The target was an Fe2OG dioxygenase domain-containing protein from Cyanophyceae, and the sequence used may be one domain of it. Enzymes of this family generally use iron and 2-oxoglutarate to oxidise their substrates.

Target sequence: MEAKLQLTNRNGSVIYFPGIFAPSQDYFNRLKTACCWQTEKVQVFGKWHKLRRQTAWYGTADYRYSGQLKTAQPWLSVLLEIKAQVEELTNESYQGVLLNYYPDGLTAIGWHADDERDLVPNAAIASVSFGATRRFDLRHFDGEQLSVNLEDGSVLIMAGELQQYWKHQVPVQRKIKEPRINLTFRVMT

The site combined a greasy surface with a charged rim. Val42, Val44, Phe45, Trp48 and Leu51 offered hydrophobic contacts, Glu40 supplied negative charge, and Arg52 and Arg53 supplied positive charge. Tyr65, Ser66 and Gln68 lay along one side, and the loop from Ala108 to His112 along another.

The binder was a 66-residue minibinder, and its starting design was the first reference.

Starting design: MSKKEVELEVFSANTGKRGKGKISVDDYSEEELDEVVSYLLKKAGLSEADKEEIKEILLKVLEEEK

This is the structural model for those sequences.
């Protein structure tokens, strides 16, 4: 039985599982090498900027992310290993995974919900972390806040109506110089 | 003190979309900046997940306009 920490069961459920993946499995380096990382480029006042966060989308279904259709790349063997573990943990069947690469602690994701229309409502979202430990914050619309440190090899399960009542972020942590990879498995229609 | 406005613009290579909005250079609040940035992201088809990094870029531009 894996150790776990329930962070909340109010307006959704958040459960943290440390140590699901052992450091000796070396998933960070395997994913860094295997995935086709994409960079967002934006132009501001005529000057181009590459955003720090890189992404990849794998699975059997395309999905709409931030209003843009993303074509899924076929599953990689390393992703299928991780998928099998999270499916056993959650008893869900996942059709896609969004990966985020954070080069260092200057890379952040601001307050948001995982509420895209292609997601099955209330199904468990499995968030897997490798590399540097990063703080993960939850904020309820009524002002309640919770935090957890997402450690290497951990899984965070977000389920129920969580995305309707809570937002989450990974804030800037300037002292963190090491990279992180996150995988967010989604049940999709 | 005069109220200088600047038009902020964000264009996304991946979506091909553009957002435009106005803000006072000298006397914007954190809330006004946050609202303008969210509007720009929505129009450019960018994720709210990228808001803080894009806000950082825009802040540098606003400092140069002072």
């Amino acid at each position: 039985m894996e150790a776990k920490l329930q962070l909340t069961n109010r307006n959704g459920s958040v459960i943290y599982f440390p140590g699901i993946f052992a450091p000796s499995q070396d998933y960070f380096n395997r994913l860094k090498t295997a995935c086709c990382w994409q960079t967002e480029k934006v132009q501001v006042f005529g000057k181009w900027h590459k955003l720090r966060r890189q992404t990849a989308w794998y699975g059997t279904a395309d999905y709409r992310y931030s209003g843009q259709l993303k074509t899924a790349q076929p599953w990689l063997s390393v992703l299928l290993e991780i998928k099998a573990q999270v499916e056993e943990l959650t008893n869900e069947s996942y059709q896609g995974v969004l990966l985020n690469y954070y080069p260092d602690g200057l890379t952040a994701i601001g307050w948001h919900a995982d509420d895209e229309r292609d997601l099955v409502p209330n199904a468990a979202i499995a968030s897997v972390s490798f590399g540097a430990t990063r703080r993960f914050d939850l904020r309820h619309f009524d002002g309640e806040q919770l935090s957890v440190n997402l450690e290497d090899g951990s899984v965070l399960i977000m389920a129920g109506e969580l995305q309707q009542y809570w937002k989450h972020q990974v804030p800037v942590q300037r002292k963190i110089k090491e990279p992180r990879i996150n995988l967010t498995f989604r049940v999709m229609t | 003190m005069s109220k200088k406005e600047v038009e902020l613009e964000v264009f996304s290579a991946n979506t091909g979309k553009r957002g435009k909005g106005k803000i006072s250079v000298d006397d914007y609040s954190e809330e006004e900046l946050d609202e303008v940035v969210s509007y720009l992201l929505k129009k450019a088809g960018l994720s709210e997940a990228d808001k803080e990094e894009i806000k950082e870029i825009l802040l540098k531009v606003l400092e140069e306009e002072k």

Its first strand, residues 6 to 12, ran beside target residues 40 to 45, with Phe11 pairing backbone to backbone with Gln43. The loop at Ala13 and Asn14 met Lys41 and Glu40, and the loop at Leu46 and Ser47 led into the second helix. That helix laid Ile54 and Ile57 on the hydrophobic patch and pointed Asp50, Glu53 and Glu56 at the arginines. All structures and rankings here were computed, by scoring interfaces that a model had built; nothing was measured.

The first variant was Ala49Met/Ile54Tyr, both on the second helix. In the reference, Ala49 was a small contact against Ile109 of the target, and Ile54 rested on Leu51. The variant ranked worse than the reference, which was kept. Met49 reached His112 as well as Ile109, and Tyr54 touched Val42 as well as Leu51, but binder Ala13 lost its contact with Lys41. The bulkier side chains may have cost some fit elsewhere, though the pair cannot be separated.

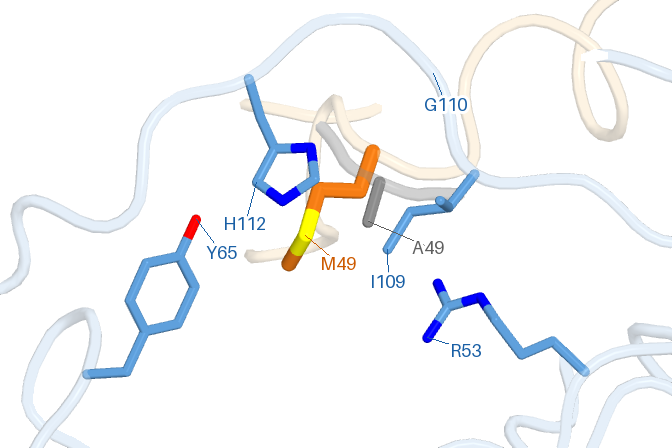
Ala49Met beside target residues Arg53, Tyr65, Ile109, Gly110 and His112, with the old side chain in gray, the new one in orange and the target in blue. Only one of the repeated predictions is pictured each time, with dashes for its possible hydrogen bonds; the text goes by what most predictions agree on, which may be fewer bonds.

Next came Leu46Glu/Glu56Asp. Leu46, in the loop before the second helix, lay against Glu40 and Val42 of the target, while Glu56 formed a salt bridge with Arg52. By the score this variant was inferior, and the reference stood. Glu46 sat close to Glu40, negative beside negative, and the shorter Asp56 held no steady contact with the target. Charge repulsion and a lost salt bridge are both plausible causes, and their shares are unknown.

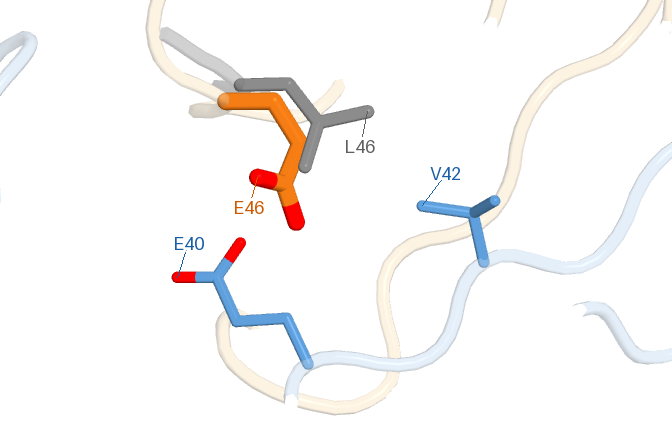
Leu46Glu beside Glu40 and Val42 of the target.

Asn14Asp/Glu53Ile changed the loop after the first strand and the middle of the second helix. Asn14 hydrogen-bonded to Glu40. Glu53 was among the busiest residues of the binder, touching Leu51 and Arg52 and joining Arg52 through both a salt bridge and a hydrogen bond to its backbone. The variant was expected to be a much weaker binder and was dropped. The model did not settle on a trustworthy placement, so new contacts cannot be read. A likely factor is charge: one substitution put an acid near Glu40, and the other removed an acid from Arg52.

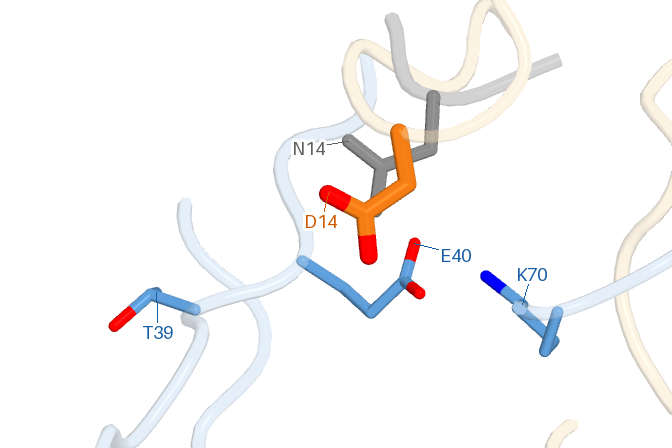
Asn14Asp near target residues Thr39, Glu40 and Lys70.

In Val10Ile/Phe11Tyr, both substitutions were on the first strand. Val10 covered Val42, and Phe11 combined its backbone pairing to Gln43 with side-chain contact on Gln43 and Trp48. The variant scored level with the reference, which was retained. Ile10 still covered Val42, while Tyr11 kept the backbone pairing and the contact with Trp48 but no longer lay on Gln43. Glu64 of the binder also gained a salt bridge with Lys47. Both new side chains resembled the old ones in size and character, which probably explains the small effect.

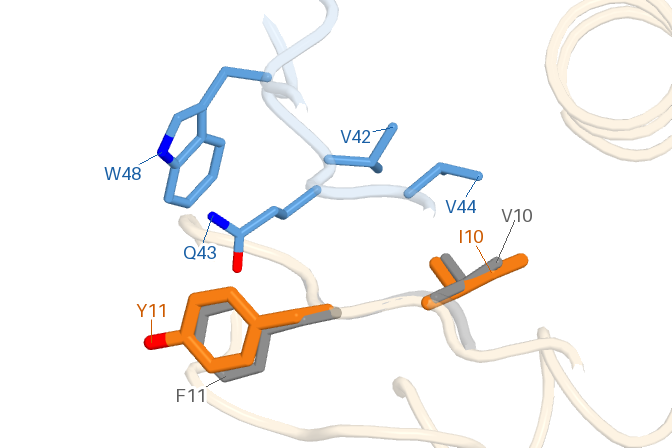
Val10Ile and Phe11Tyr against Val42, Gln43, Val44 and Trp48 of the target.

Val10Asn/Ala49Gln put a polar side chain at each of two contact points: Val10 on Val42, and Ala49 on Ile109. The modelled interaction became much weaker, and the reference did not change. No reliable pose emerged, so the fate of either contact is unknown. Placing polar groups against two hydrophobic target residues is a reasonable suspect, but the variant does not show which one mattered more.

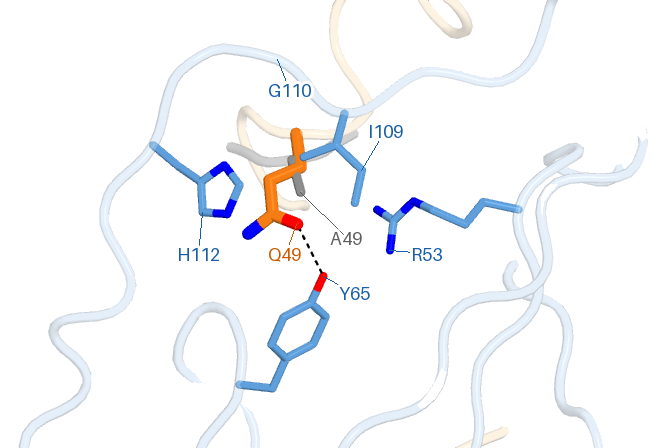
Ala49Gln near Arg53, Tyr65, Ile109, Gly110 and His112 of the target.

Glu7Pro/Glu53Arg came next. Glu7, on the first strand, made only marginal contact with Phe45, whereas Glu53 held Arg52 as described above. This variant ranked worse and was not carried forward. Pro7 remained marginal. Arg53 of the binder still lay on Leu51 and Arg52, but now set positive charge beside positive charge, and Ile54 moved from Leu51 to Val42. The reversed charge at position 53 is the likeliest reason, although a proline within a strand could also have done harm.

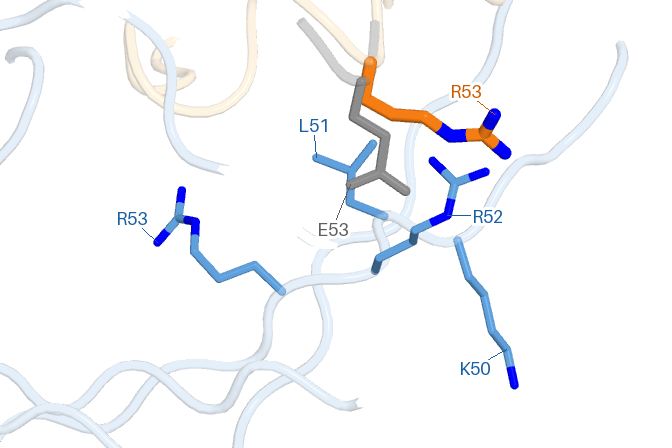
Glu53Arg in the binder, facing Lys50, Leu51, Arg52 and Arg53 of the target.

Val6Ile/Thr15Ser altered the start of the first strand and the loop that follows it. Val6 touched Phe45, and Thr15 lay against Gln68. The variant was superior by the score and became the new reference. Ile6 kept its place on Phe45, Ser15 had little left to do with Gln68, and the backbone of Asn14 gained a hydrogen bond to Glu40. A slightly larger hydrophobic side chain on Phe45 may have helped, but the contribution of Thr15Ser was not isolated.

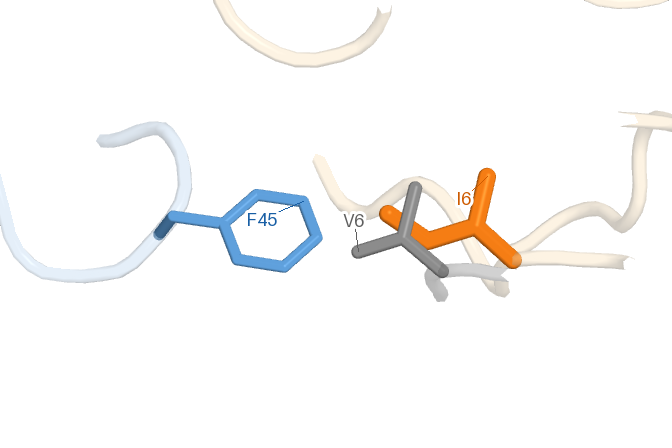
Val6Ile against Phe45 of the target.

On that new reference, Glu7Arg/Ser12Thr was tried. Glu7 was still marginal at Phe45, and Ser12, near the end of the first strand, hydrogen-bonded to Glu40. The outcome was a weaker predicted binder, so the reference stayed. Arg7 was as marginal as Glu7 had been, and Thr12 touched Glu40 without the hydrogen bond. Several contacts appeared elsewhere, including a backbone pairing between Ala49 and Gly110, yet they did not make up the difference. Loss of the bond to Glu40 is a possible cause.

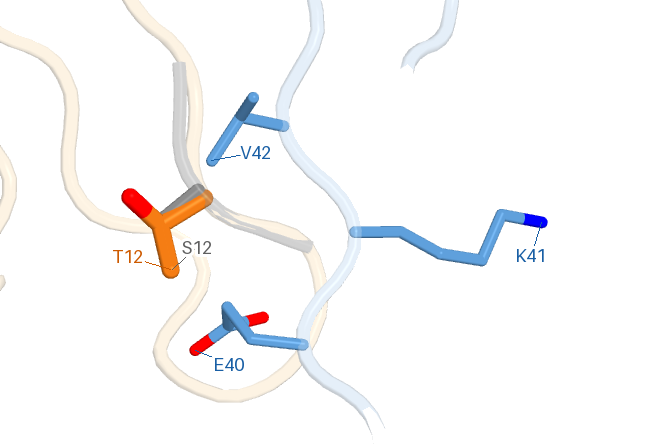
Ser12Thr near Glu40, Lys41 and Val42 of the target.

Gly45Ser/Leu46Lys changed two neighbours in the loop before the second helix. Gly45 sat at the edge of Ser66 and Gln68 with little contact, and Leu46 covered Glu40 and Val42. Against the reference this variant ranked worse and was set aside. That happened despite apparent gains: the backbone of Ser45 hydrogen-bonded to Ser66, and Lys46 formed a salt bridge with Glu40 while still touching Val42. Meanwhile Val10 came off Val42, and Asn14 lost hydrogen bonds to Glu40 and to the backbone of Thr39. The losses around the new loop may have outweighed the added charge pair.

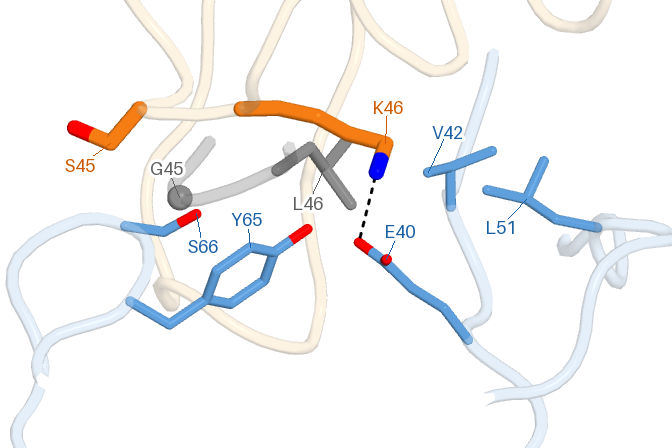
Gly45Ser and Leu46Lys near Glu40, Val42, Leu51, Tyr65 and Ser66 of the target.

The following variant, Leu46Gln/Asp50Glu, replaced the same leucine together with an acid on the second helix. Asp50 lay on Leu51 and formed a salt bridge with Arg53. The predicted binding was far weaker, and the reference was kept. Glu50 preserved both of Asp50's contacts. Gln46 hydrogen-bonded to Glu40 but left Val42, while Ala13, Asn14 and Ser47 each lost a contact. Giving up a hydrophobic contact for a polar one could explain part of the drop; the contacts do not account for its size.

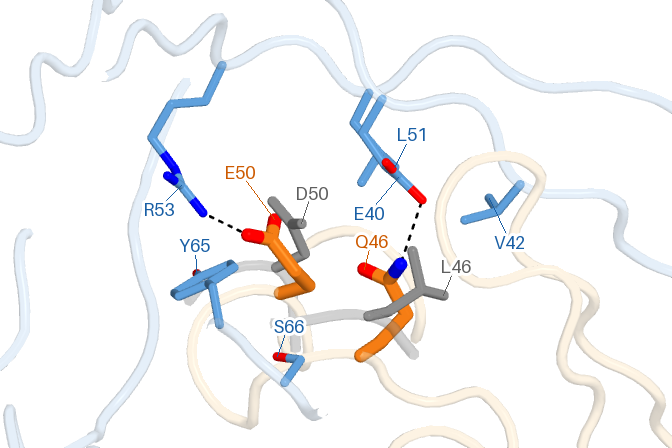
Leu46Gln and Asp50Glu near Glu40, Val42, Leu51, Arg53, Tyr65 and Ser66 of the target.

Lys17Arg/Lys60Glu involved two residues with no steady contact to the target, one on the second strand and one on the second helix. The variant ranked better than the reference and took its place. Arg17 formed a hydrogen bond to the backbone of Ser66, and the backbone of Ala49 paired with that of Gly110. Glu60 still touched nothing steadily. The new bond from Arg17 is a plausible source of the gain, though an indirect effect of Lys60Glu cannot be excluded.

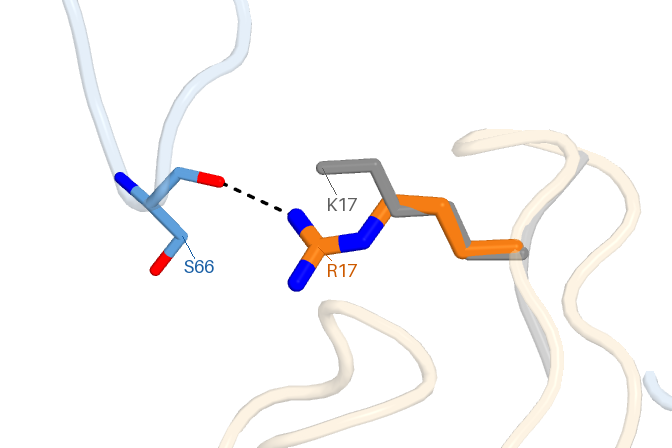
Lys17Arg near Ser66 of the target.

Asn14Lys/Ile57Gln was then built on the updated reference. Asn14 hydrogen-bonded to Glu40 through both backbone and side chain, and Ile57 lay on Val44 and His49. The modelled interaction was weaker, leaving the reference in place. Lys14 still touched Glu40 but made no hydrogen bond to it and came close to Lys70, another positive charge. Gln57 held the same two neighbours as Ile57, while Val10 lost Val42. Crowding of like charge at position 14 probably contributed, and a polar group beside Val44 may have too.

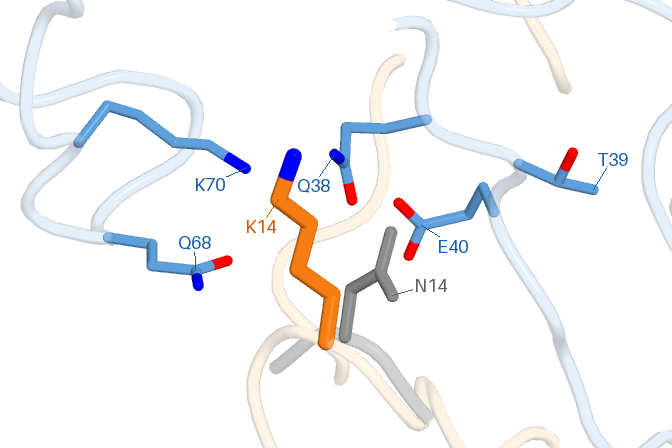
Asn14Lys near Gln38, Thr39, Glu40, Gln68 and Lys70 of the target.

Asn14Asp returned, this time in Asn14Asp/Asp50Ser. The reference had Asn14 bonded to Glu40 and Asp50 in its salt bridge with Arg53. Once more the variant was inferior by the score and went no further. Asp14 sat near Glu40 with matching negative charge. Ser50 hydrogen-bonded to Glu40 and Arg53, but the salt bridge was gone, as was the backbone pairing of Ala49 with Gly110. Repulsion at Glu40 and the loss of an ion pair would both fit the result.

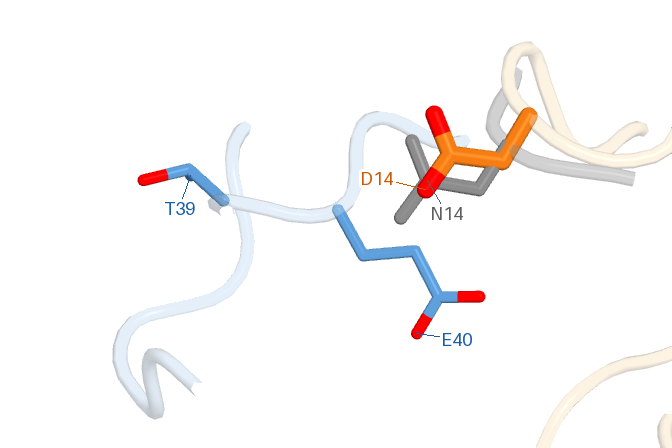
Asn14Asp near Thr39 and Glu40 of the target.

Leu8Trp/Ala49Gln paired a large aromatic on the first strand with a polar residue on the helix. Leu8 made little contact with Phe45 in the reference, and Ala49 met Ile109 and paired with the backbone of Gly110. This variant too was expected to bind more weakly, and the reference remained. Trp8 did lie on Phe45, and Gln49 hydrogen-bonded to Asn100 while touching Ile109 and His112. The backbone pairing to Gly110 was lost. These visible gains do not explain the lower rank; the bulk of the new side chains may have strained the fit.

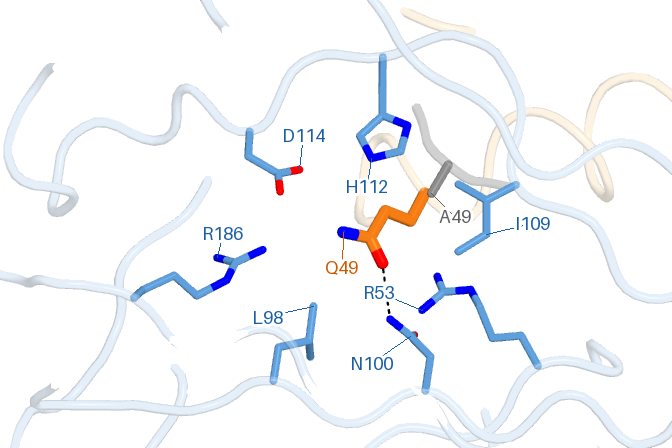
Ala49Gln near Arg53, Leu98, Asn100, Ile109, His112, Asp114 and Arg186 of the target.

Last came Leu8Gln/Glu9Met, on neighbouring strand residues that both had only slight contact, Leu8 with Phe45 and Glu9 with Gln43, Val44 and Phe45. It ranked worse, and the reference held. The binder shifted on the target. Met9 took up Phe45 and paired with its backbone, Gln8 touched nothing steadily, and Ile6, Val10 and Phe11 lost their contacts with Phe45, Val42 and Gln43. A new hydrophobic side chain beside Phe45 may have favoured this different placement.

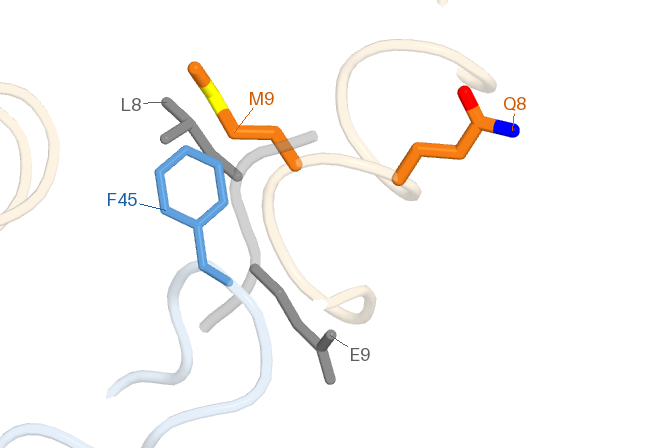
Leu8Gln and Glu9Met near Phe45 of the target, with the old binder laid onto the new pose.

The best design overall therefore carried four substitutions, Val6Ile, Thr15Ser, Lys17Arg and Lys60Glu, and ranked far better than the starting design, with a confidently predicted interface.

Final design: MSKKEIELEVFSANSGRRGKGKISVDDYSEEELDEVVSYLLKKAGLSEADKEEIKEILLEVLEEEK

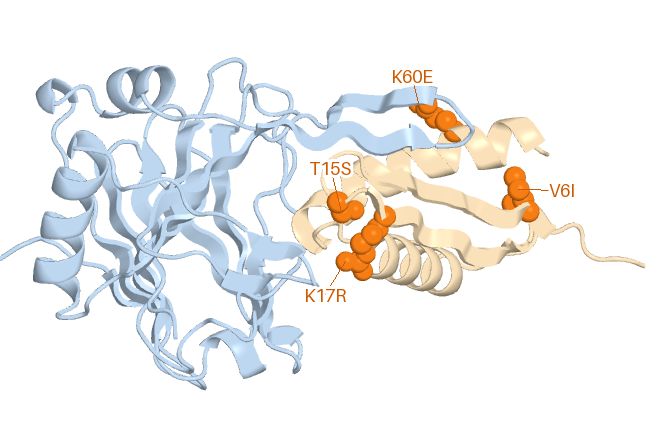
The whole final complex, with the target in pale blue, the binder in pale orange and the side chains that differ from the start as orange spheres.

Taken together, the predictions favored a binder that matched this target's mix of grease and charge. On the first strand, hydrophobic side chains suited positions 6 and 10, against Phe45 and Val42, and an aromatic suited position 11, against Trp48. Isoleucine or valine seemed to serve at position 10, whereas asparagine there was part of a much weaker variant. At position 46, leucine over Glu40 and Val42 outranked every variant with glutamate, lysine or glutamine, though each carried a second substitution.

Near Glu40, the predictions favored a neutral, hydrogen-bonding asparagine at position 14; aspartate and lysine appeared only in weaker variants. Facing Arg52 and Arg53, they favored acids at positions 50, 53 and 56. Exact length may matter too, since variants with Glu50 or Asp56 ranked lower, but neither change was tested alone. Position 49 appeared to want a small residue near Ile109 and Gly110, as methionine and glutamine came only with losses. Arginine at position 17 was a promising way to reach Ser66.

What to avoid, on this evidence, was negative charge beside Glu40, positive charge beside Arg52, and polar replacements for the central hydrophobic residues. A new contact was no guarantee of a better rank, especially when the neighbouring ones were disturbed. Because every variant changed two residues, these remain well-supported guesses for single positions, not settled rules.